# A minibinder on a strand and helix of a GCN5 acetyltransferase

The binder covers a β-strand and a neighbouring helix on a putative GCN5 N-acetyltransferase from Magnetofaba australis. All structures and changes in binding reported here are computed, and none is measured.

Target sequence: MRQADAAITQSWRNDPVVRHNTLGFRFPITQEREEVWFERILRDTGQNRADFAIECVADDALVGMTHLCEIDWIARHARLGVVIGEAARQGQGYAAEALGLLFDYAFNILNLRRIHLQVASYNRRALALYARLGFIEEGRLREHVYLDDGYHDLILMGLMRADCAPPSATGSA

Starting binder, 77 residues: STGLIVRENLAERNPNGEASDIRLVLRMDKDASDDDDDSEAARARRRARYREAREALRRAIASGAPEVTVLLPRRRR

Structure prediction before any mutation:
Amino acid sequence: MRQADAAITQSWRNDPVVRHNTLGFRFPITQEREEVWFERILRDTGQNRADFAIECVADDALVGMTHLCEIDWIARHARLGVVIGEAARQGQGYAAEALGLLFDYAFNILNLRRIHLQVASYNRRALALYARLGFIEEGRLREHVYLDDGYHDLILMGLMRADCAPPSATGSA
Amino acid sequence: STGLIVRENLAERNPNGEASDIRLVLRMDKDASDDDDDSEAARARRRARYREAREALRRAIASGAPEVTVLLPRRRR
């Protein structure tokens, strides 16, 4: 992600709907702190993280972002995060399209075997999306999330390469 | 009709050891959307596309190119 995207993502971090649905955006962030945060991500992309901007081709608008983090190149898995920042674009399938491209890249270019994620139990739209994409619940951390003067569960979900049914690299000779 | 681009900044992949900004653009290959069957021929075509994509990415990183586009097959239901 480029530094010019920082102002756009700052507006998302302060958006009440985005903050409610995004575990990492729970505190307001000034534009200066947002720019430092992006620099840290860019500098910390050793071999365990990949960050993506999601853009709509029709109007070149930045509509969200997604990432793989905690990439384990031995066990071949990574953790997923995604946010759609434009309120008018939420619910229009952008997340599903972007994640389809990302899974194809992760499984077939990076050769990962598994993607996993964490999602708050109240995020029903994300839970429905992940279930539709083939993610399976693997655990629940009771009252792990605090928001709006209450505690909520954190749901752990995983997607195996075989469950996503991406093109396979058959090893037959 | 609209496409969706997922892109990554691969700043740390310059072969000279210097950080550089490389835009990785993931796009859906519209011309390959009907390769969704399970035939061996279709699987072979998809494997070839992934090999080409990996080589293009490797070349772009090695050369310090500012941007590389990777075309990925569209998956039908």

At the start, the binder's first strand and the loop before it pair with the target's backbone at Ala53, Glu55 and Val57. Binder Leu4, Val6, Leu24, Leu26 and Leu72 cover a patch that includes target Phe52, Ala98, Leu101 and Tyr105. Each variant is built on the running best and compared with it. Substitutions always refer to the binder.

## A11Q/E12L

The A11Q/E12L variant is predicted to bind the target better, and becomes the running best. On the binder's first strand, Gln11 makes a backbone hydrogen bond to target Gln47, where alanine had no steady contact. Glu12 grazed target Thr45, while Leu12 brushes Ile41, Leu42 and Gln47. Either substitution could supply the gain.

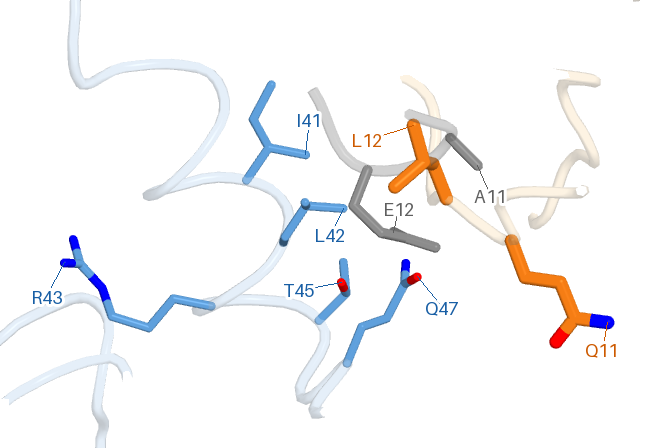
E12L and A11Q near target Ile41, Leu42 and Gln47, with old side chains gray, new ones orange and target residues blue. In every panel, a dashed line is a polar contact in that particular model; the text goes by what most predictions agree on, which may be fewer bonds.

## R7P

In predicted binding, R7P is a large step backward. Binder Arg7 paired with the backbone of target Ala53 and formed a salt bridge to Glu55, but the variant has no reliable placement. Proline lacks both the charge and the backbone NH, so it probably disrupts strand pairing.

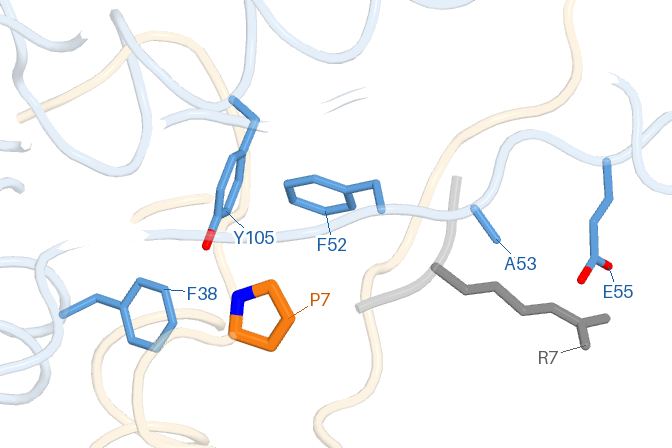
R7P overlaid on the earlier pose, near target Ala53 and Glu55.

## R13K/L26K/R43K

With R13K/L26K/R43K, predicted binding weakens sharply, and no convincing complex forms. Both binder arginines were peripheral, whereas Leu26, on the second strand, lay against target Phe52 and Tyr105. Losing that packing is a plausible cause, though it is not isolated.

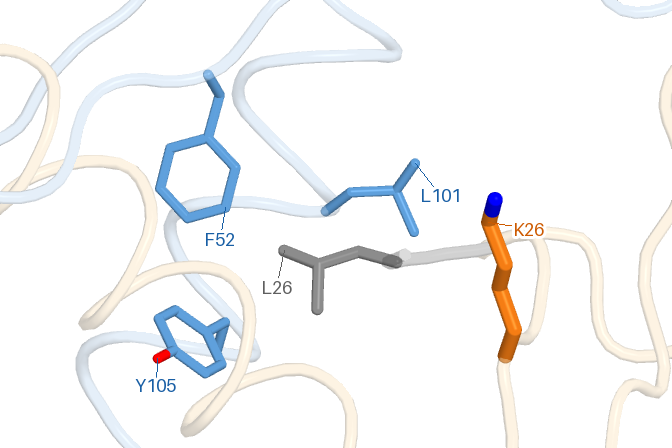
L26K overlaid on the earlier pose, near target Phe52, Leu101 and Tyr105.

## L24V/Y50F

The L24V/Y50F variant is expected to bind about equally, in a different pose, and is not kept. The shorter Val24 hardly reaches target Phe52 and Tyr105. In the binder's helix, Phe50 loses tyrosine's hydrogen bonds to target Asp104 and Asn108 but rests against both, so the hydroxyl seems dispensable here.

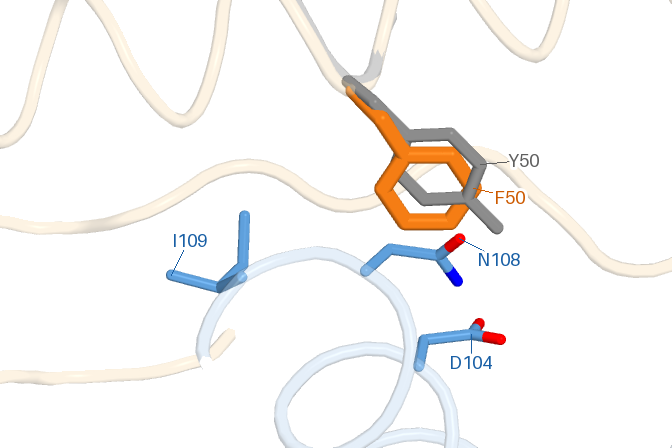
Y50F beside target Asp104, Asn108 and Ile109.

## E8F/Q11Y

For predicted binding, E8F/Q11Y is a step backward. Binder Phe8 keeps glutamate's contacts with target Ala50 and Phe52 and adds Tyr105. Tyr11 trades the hydrogen bond to target Gln47 for contact with Arg40. The pose shifts, and the added aromatic packing apparently does not compensate.

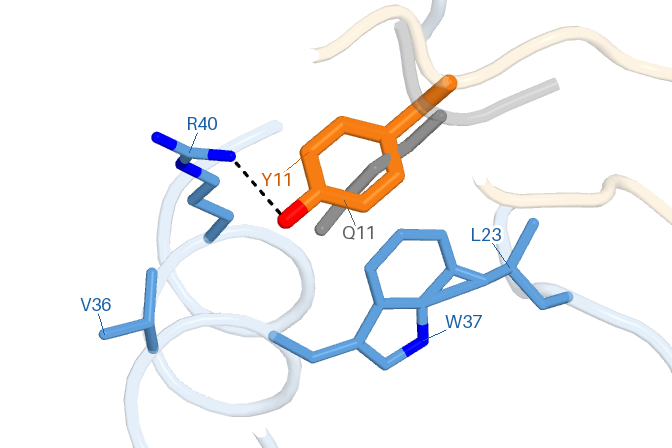
Q11Y near target Trp37 and Arg40, with the old binder overlaid on the new pose.

## R75W/R77M

With R75W/R77M, computed binding falls steeply, leaving the binder's position uncertain. In its tail, Arg75 lay against target Phe103, Asp104 and Cys164, while Arg77 only grazed Leu133. Tryptophan's bulk or the lost charges may matter, but the contacts do not settle it.

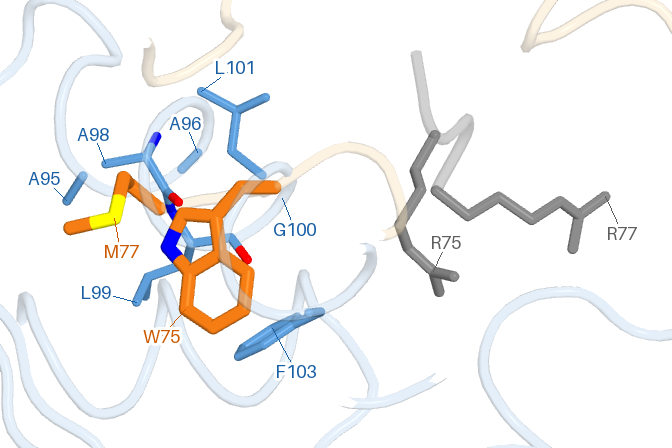
R75W and R77M overlaid on the earlier pose, near target Gly100 and Phe103.

## L4E/L24N

The L4E/L24N variant is predicted to bind far worse and finds no dependable pose. Binder Leu4 nestled among target Ile54, Tyr94, Glu97 and Ala98, and Leu24 covered Phe52 and Tyr105. Polar replacements probably suit these largely nonpolar sites poorly, especially an acid beside Glu97.

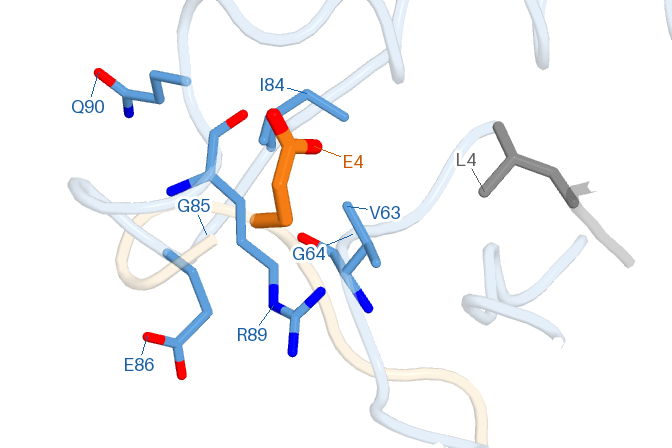
L4E overlaid on the earlier pose, with target Ile84, Glu86 and Arg89.

## G3S/E8L

In modelled binding, G3S/E8L is neither a gain nor a loss, and is set aside. Binder Ser3 keeps glycine's backbone pairing with target Val57 but loses its hydrogen bond to Glu97. In a shifted pose, Leu8 touches target Phe52 and Tyr105 instead of Ala50 and Phe52. The effects may be small or may cancel.

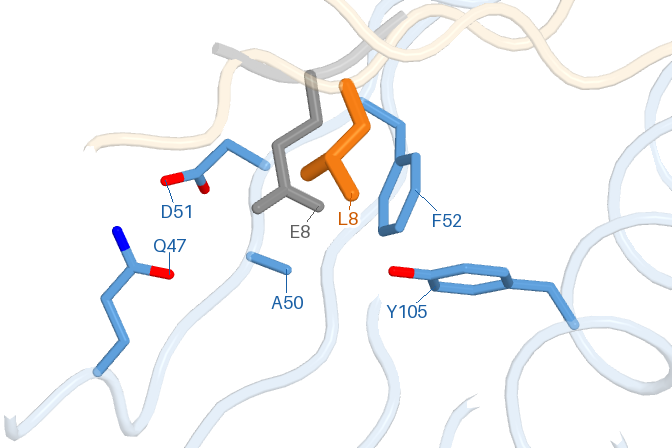
E8L near target Ala50, Phe52 and Tyr105.

## E8D/R75T

With E8D/R75T, predicted binding holds steady, and the running best stands. Binder Asp8 retains target Ala50 and Phe52 and adds a hydrogen bond to the Asp51 backbone. The smaller Thr75 leaves target Phe103, Asp104 and Cys164 for Gly100, suggesting that arginine is not essential there.

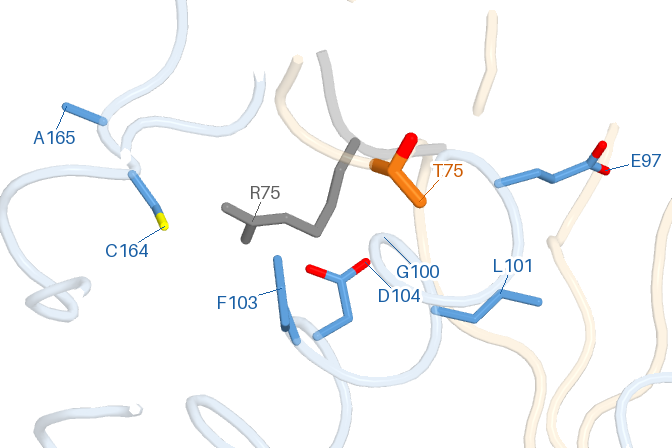
R75T near target Gly100, Phe103 and Asp104.

## T2A/R7P/L57F

The T2A/R7P/L57F variant is expected to bind far worse and cannot be placed reliably. Binder Thr2 had contacted target Tyr94 and Glu97, and binder Leu57 had covered target Trp37 and Phe38. R7P alone already gives a comparable loss, so little can be inferred about the other substitutions.

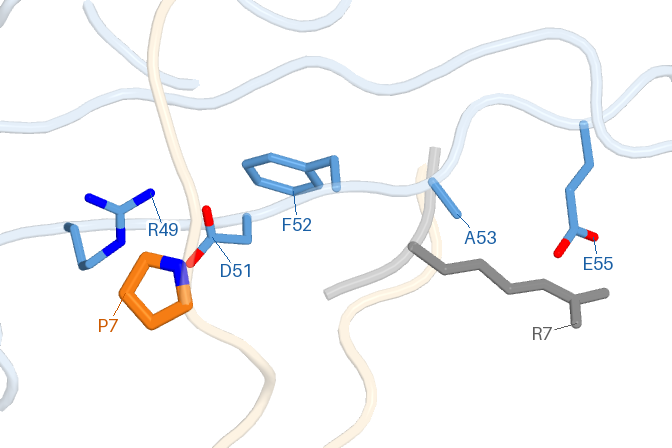
R7P overlaid on the earlier pose, near target Phe52, Ala53 and Glu55.

## L10D

For predicted binding, L10D is a major setback, with no settled complex. Leu10, on the binder's first strand, leaned on target Phe38. Aspartate is short, charged and a poor strand former, so it may undermine both that contact and the strand.

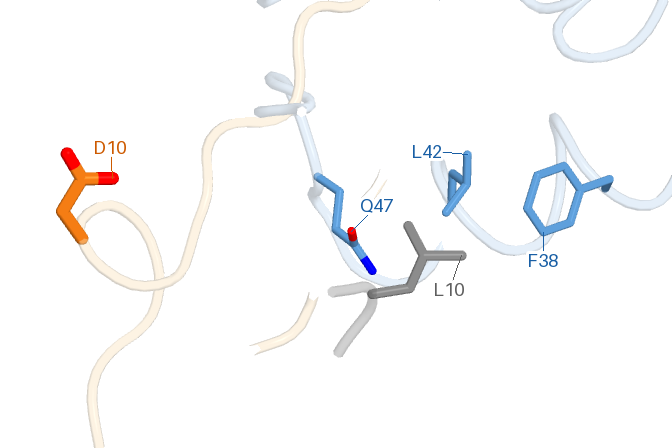
L10D overlaid on the earlier pose, near target Phe38 and Leu42.

## L4P/E8L/L12E

With L4P/E8L/L12E, modelled binding weakens. The pose shifts, and binder Leu8 enters a pocket of target Phe52, Ile54, Thr66, Ala98, Leu101 and Leu102. However, Pro4 only skims target Val57 and Glu97, lacking leucine's packing. Glu12 swaps light contacts for a likely repulsive position near target Asp51.

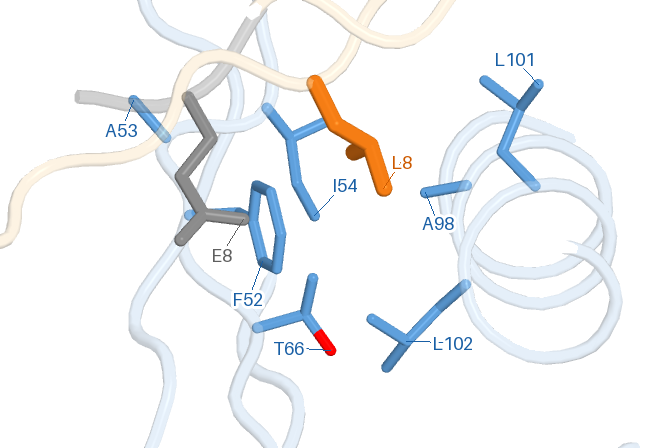
E8L among target Phe52, Ile54 and Leu101, with the old binder overlaid on the new pose.

## E8L

The E8L variant is predicted to bind better, and becomes the running best. Binder Glu8 lay on target Ala50 and Phe52, whereas Leu8 fills the same pocket as in the previous variant, where a charge would be costly to bury. The strand appears to slide, and binder Ile5 now pairs with target Val57. The comparison suggests that G3S, and L4P or L12E, masked this benefit earlier.

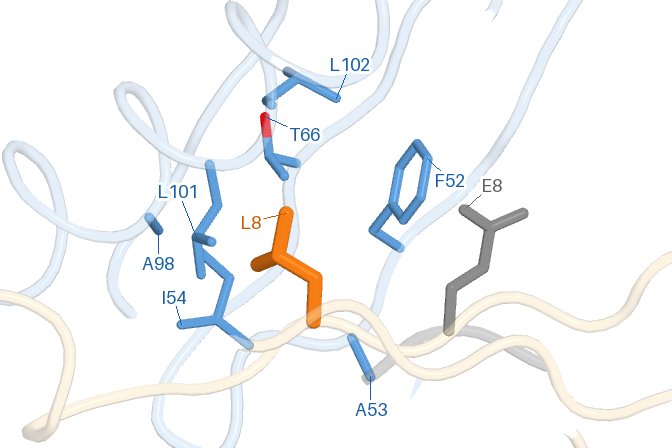
E8L among target Phe52, Ala98 and Leu102, with the old binder overlaid on the new pose.

## L24I

In predicted binding, L24I is a step backward. Binder Leu24 rested on target Tyr105, while Ile24 only brushes it and Phe38. The pose shifts, and binder Ile5 loses its pairing with target Val57. Isoleucine's branch near the backbone may fit poorly among the present neighbours.

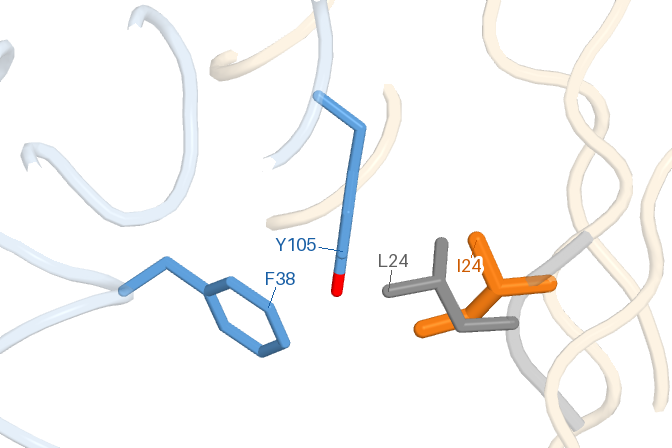
L24I near target Phe38 and Tyr105, with the old binder overlaid on the new pose.

## I5Y/Y50S/L57W

With I5Y/Y50S/L57W, predicted binding drops greatly and the pose shifts. Binder Tyr5 keeps its backbone bonds but loses packing on target Tyr94 and Glu97. Trp57 meets target Trp37 instead of Phe38. Ser50 gives up tyrosine's packing and hydrogen bonds at target Asp104 and Asn108. Since phenylalanine was tolerated earlier, losing the ring is a reasonable suspect.

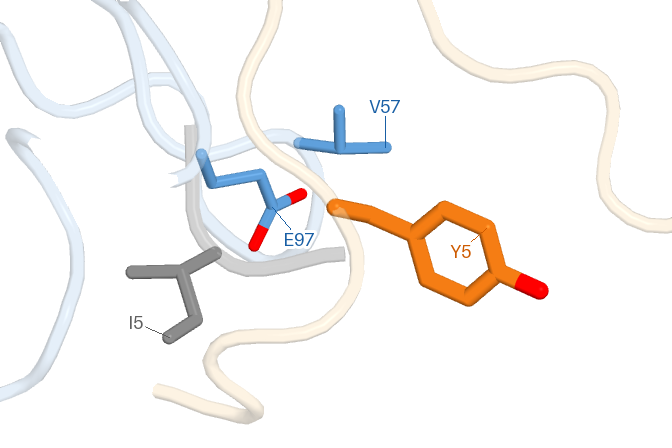
I5Y near target Val57 and Glu97, with the old binder overlaid on the new pose.

## R13L/L24I/L26R

The R13L/L24I/L26R variant is expected to bind better, and is carried forward. In a shifted pose, binder Leu13 lies on target Leu42 and Arg43 rather than Thr45. Ile24 now covers target Phe52 as well as Tyr105. Arg26 leaves those rings, lying along target Leu101 and forming a salt bridge to Asp104. L24I was unfavorable alone, so the gain seems to need one or both of its companions.

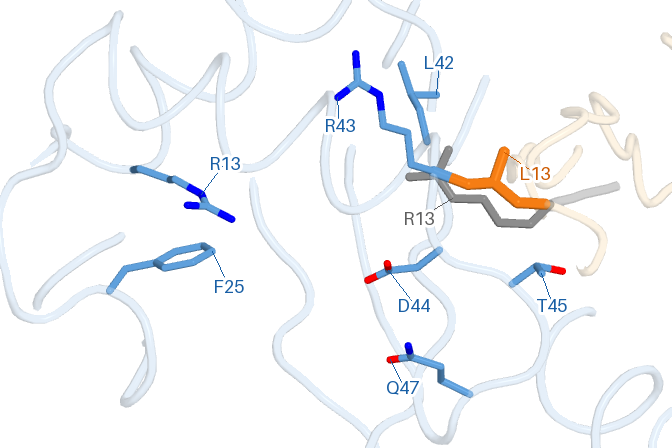
R13L near target Leu42, Arg43 and Thr45.

## What this target wants

The overall best carries E8L/A11Q/E12L/R13L/L24I/L26R. It has a confidently modelled interface and is predicted to bind far better than the start.

Final binder: STGLIVRLNLQLLNPNGEASDIRIVRRMDKDASDDDDDSEAARARRRARYREAREALRRAIASGAPEVTVLLPRRRR

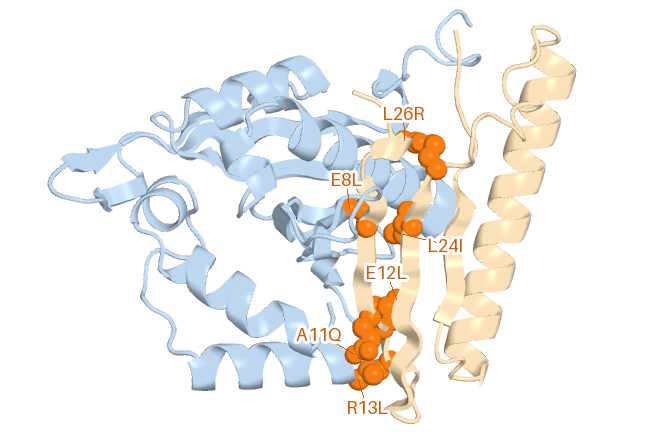
The final complex, with the target pale blue, the binder pale orange and substituted side chains as orange spheres.

The predictions favor an unbroken edge strand, with binder Ile5, Arg7 and Asn9 paired to target Val57, Glu55 and Ala53. Arg7 also forms salt bridges to target Glu55 and Asp60. Nonpolar side chains belong at binder positions 6, 8 and 10, above all leucine at 8, in the pocket between target Phe52 and Leu101.

Along the target's helix, they favor aliphatic residues at binder positions 24, 70 and 72 against target Tyr105 or Ile109, and probably an aromatic ring at 50. Binder Arg26 suits target Asp104 in the final combination, although lysine there belonged to a much poorer variant.

They argue against proline at binder position 7, aspartate at 10, and polar residues at 4 and 24 together. Because the pose moves readily, a substitution's predicted effect can depend on what accompanies it.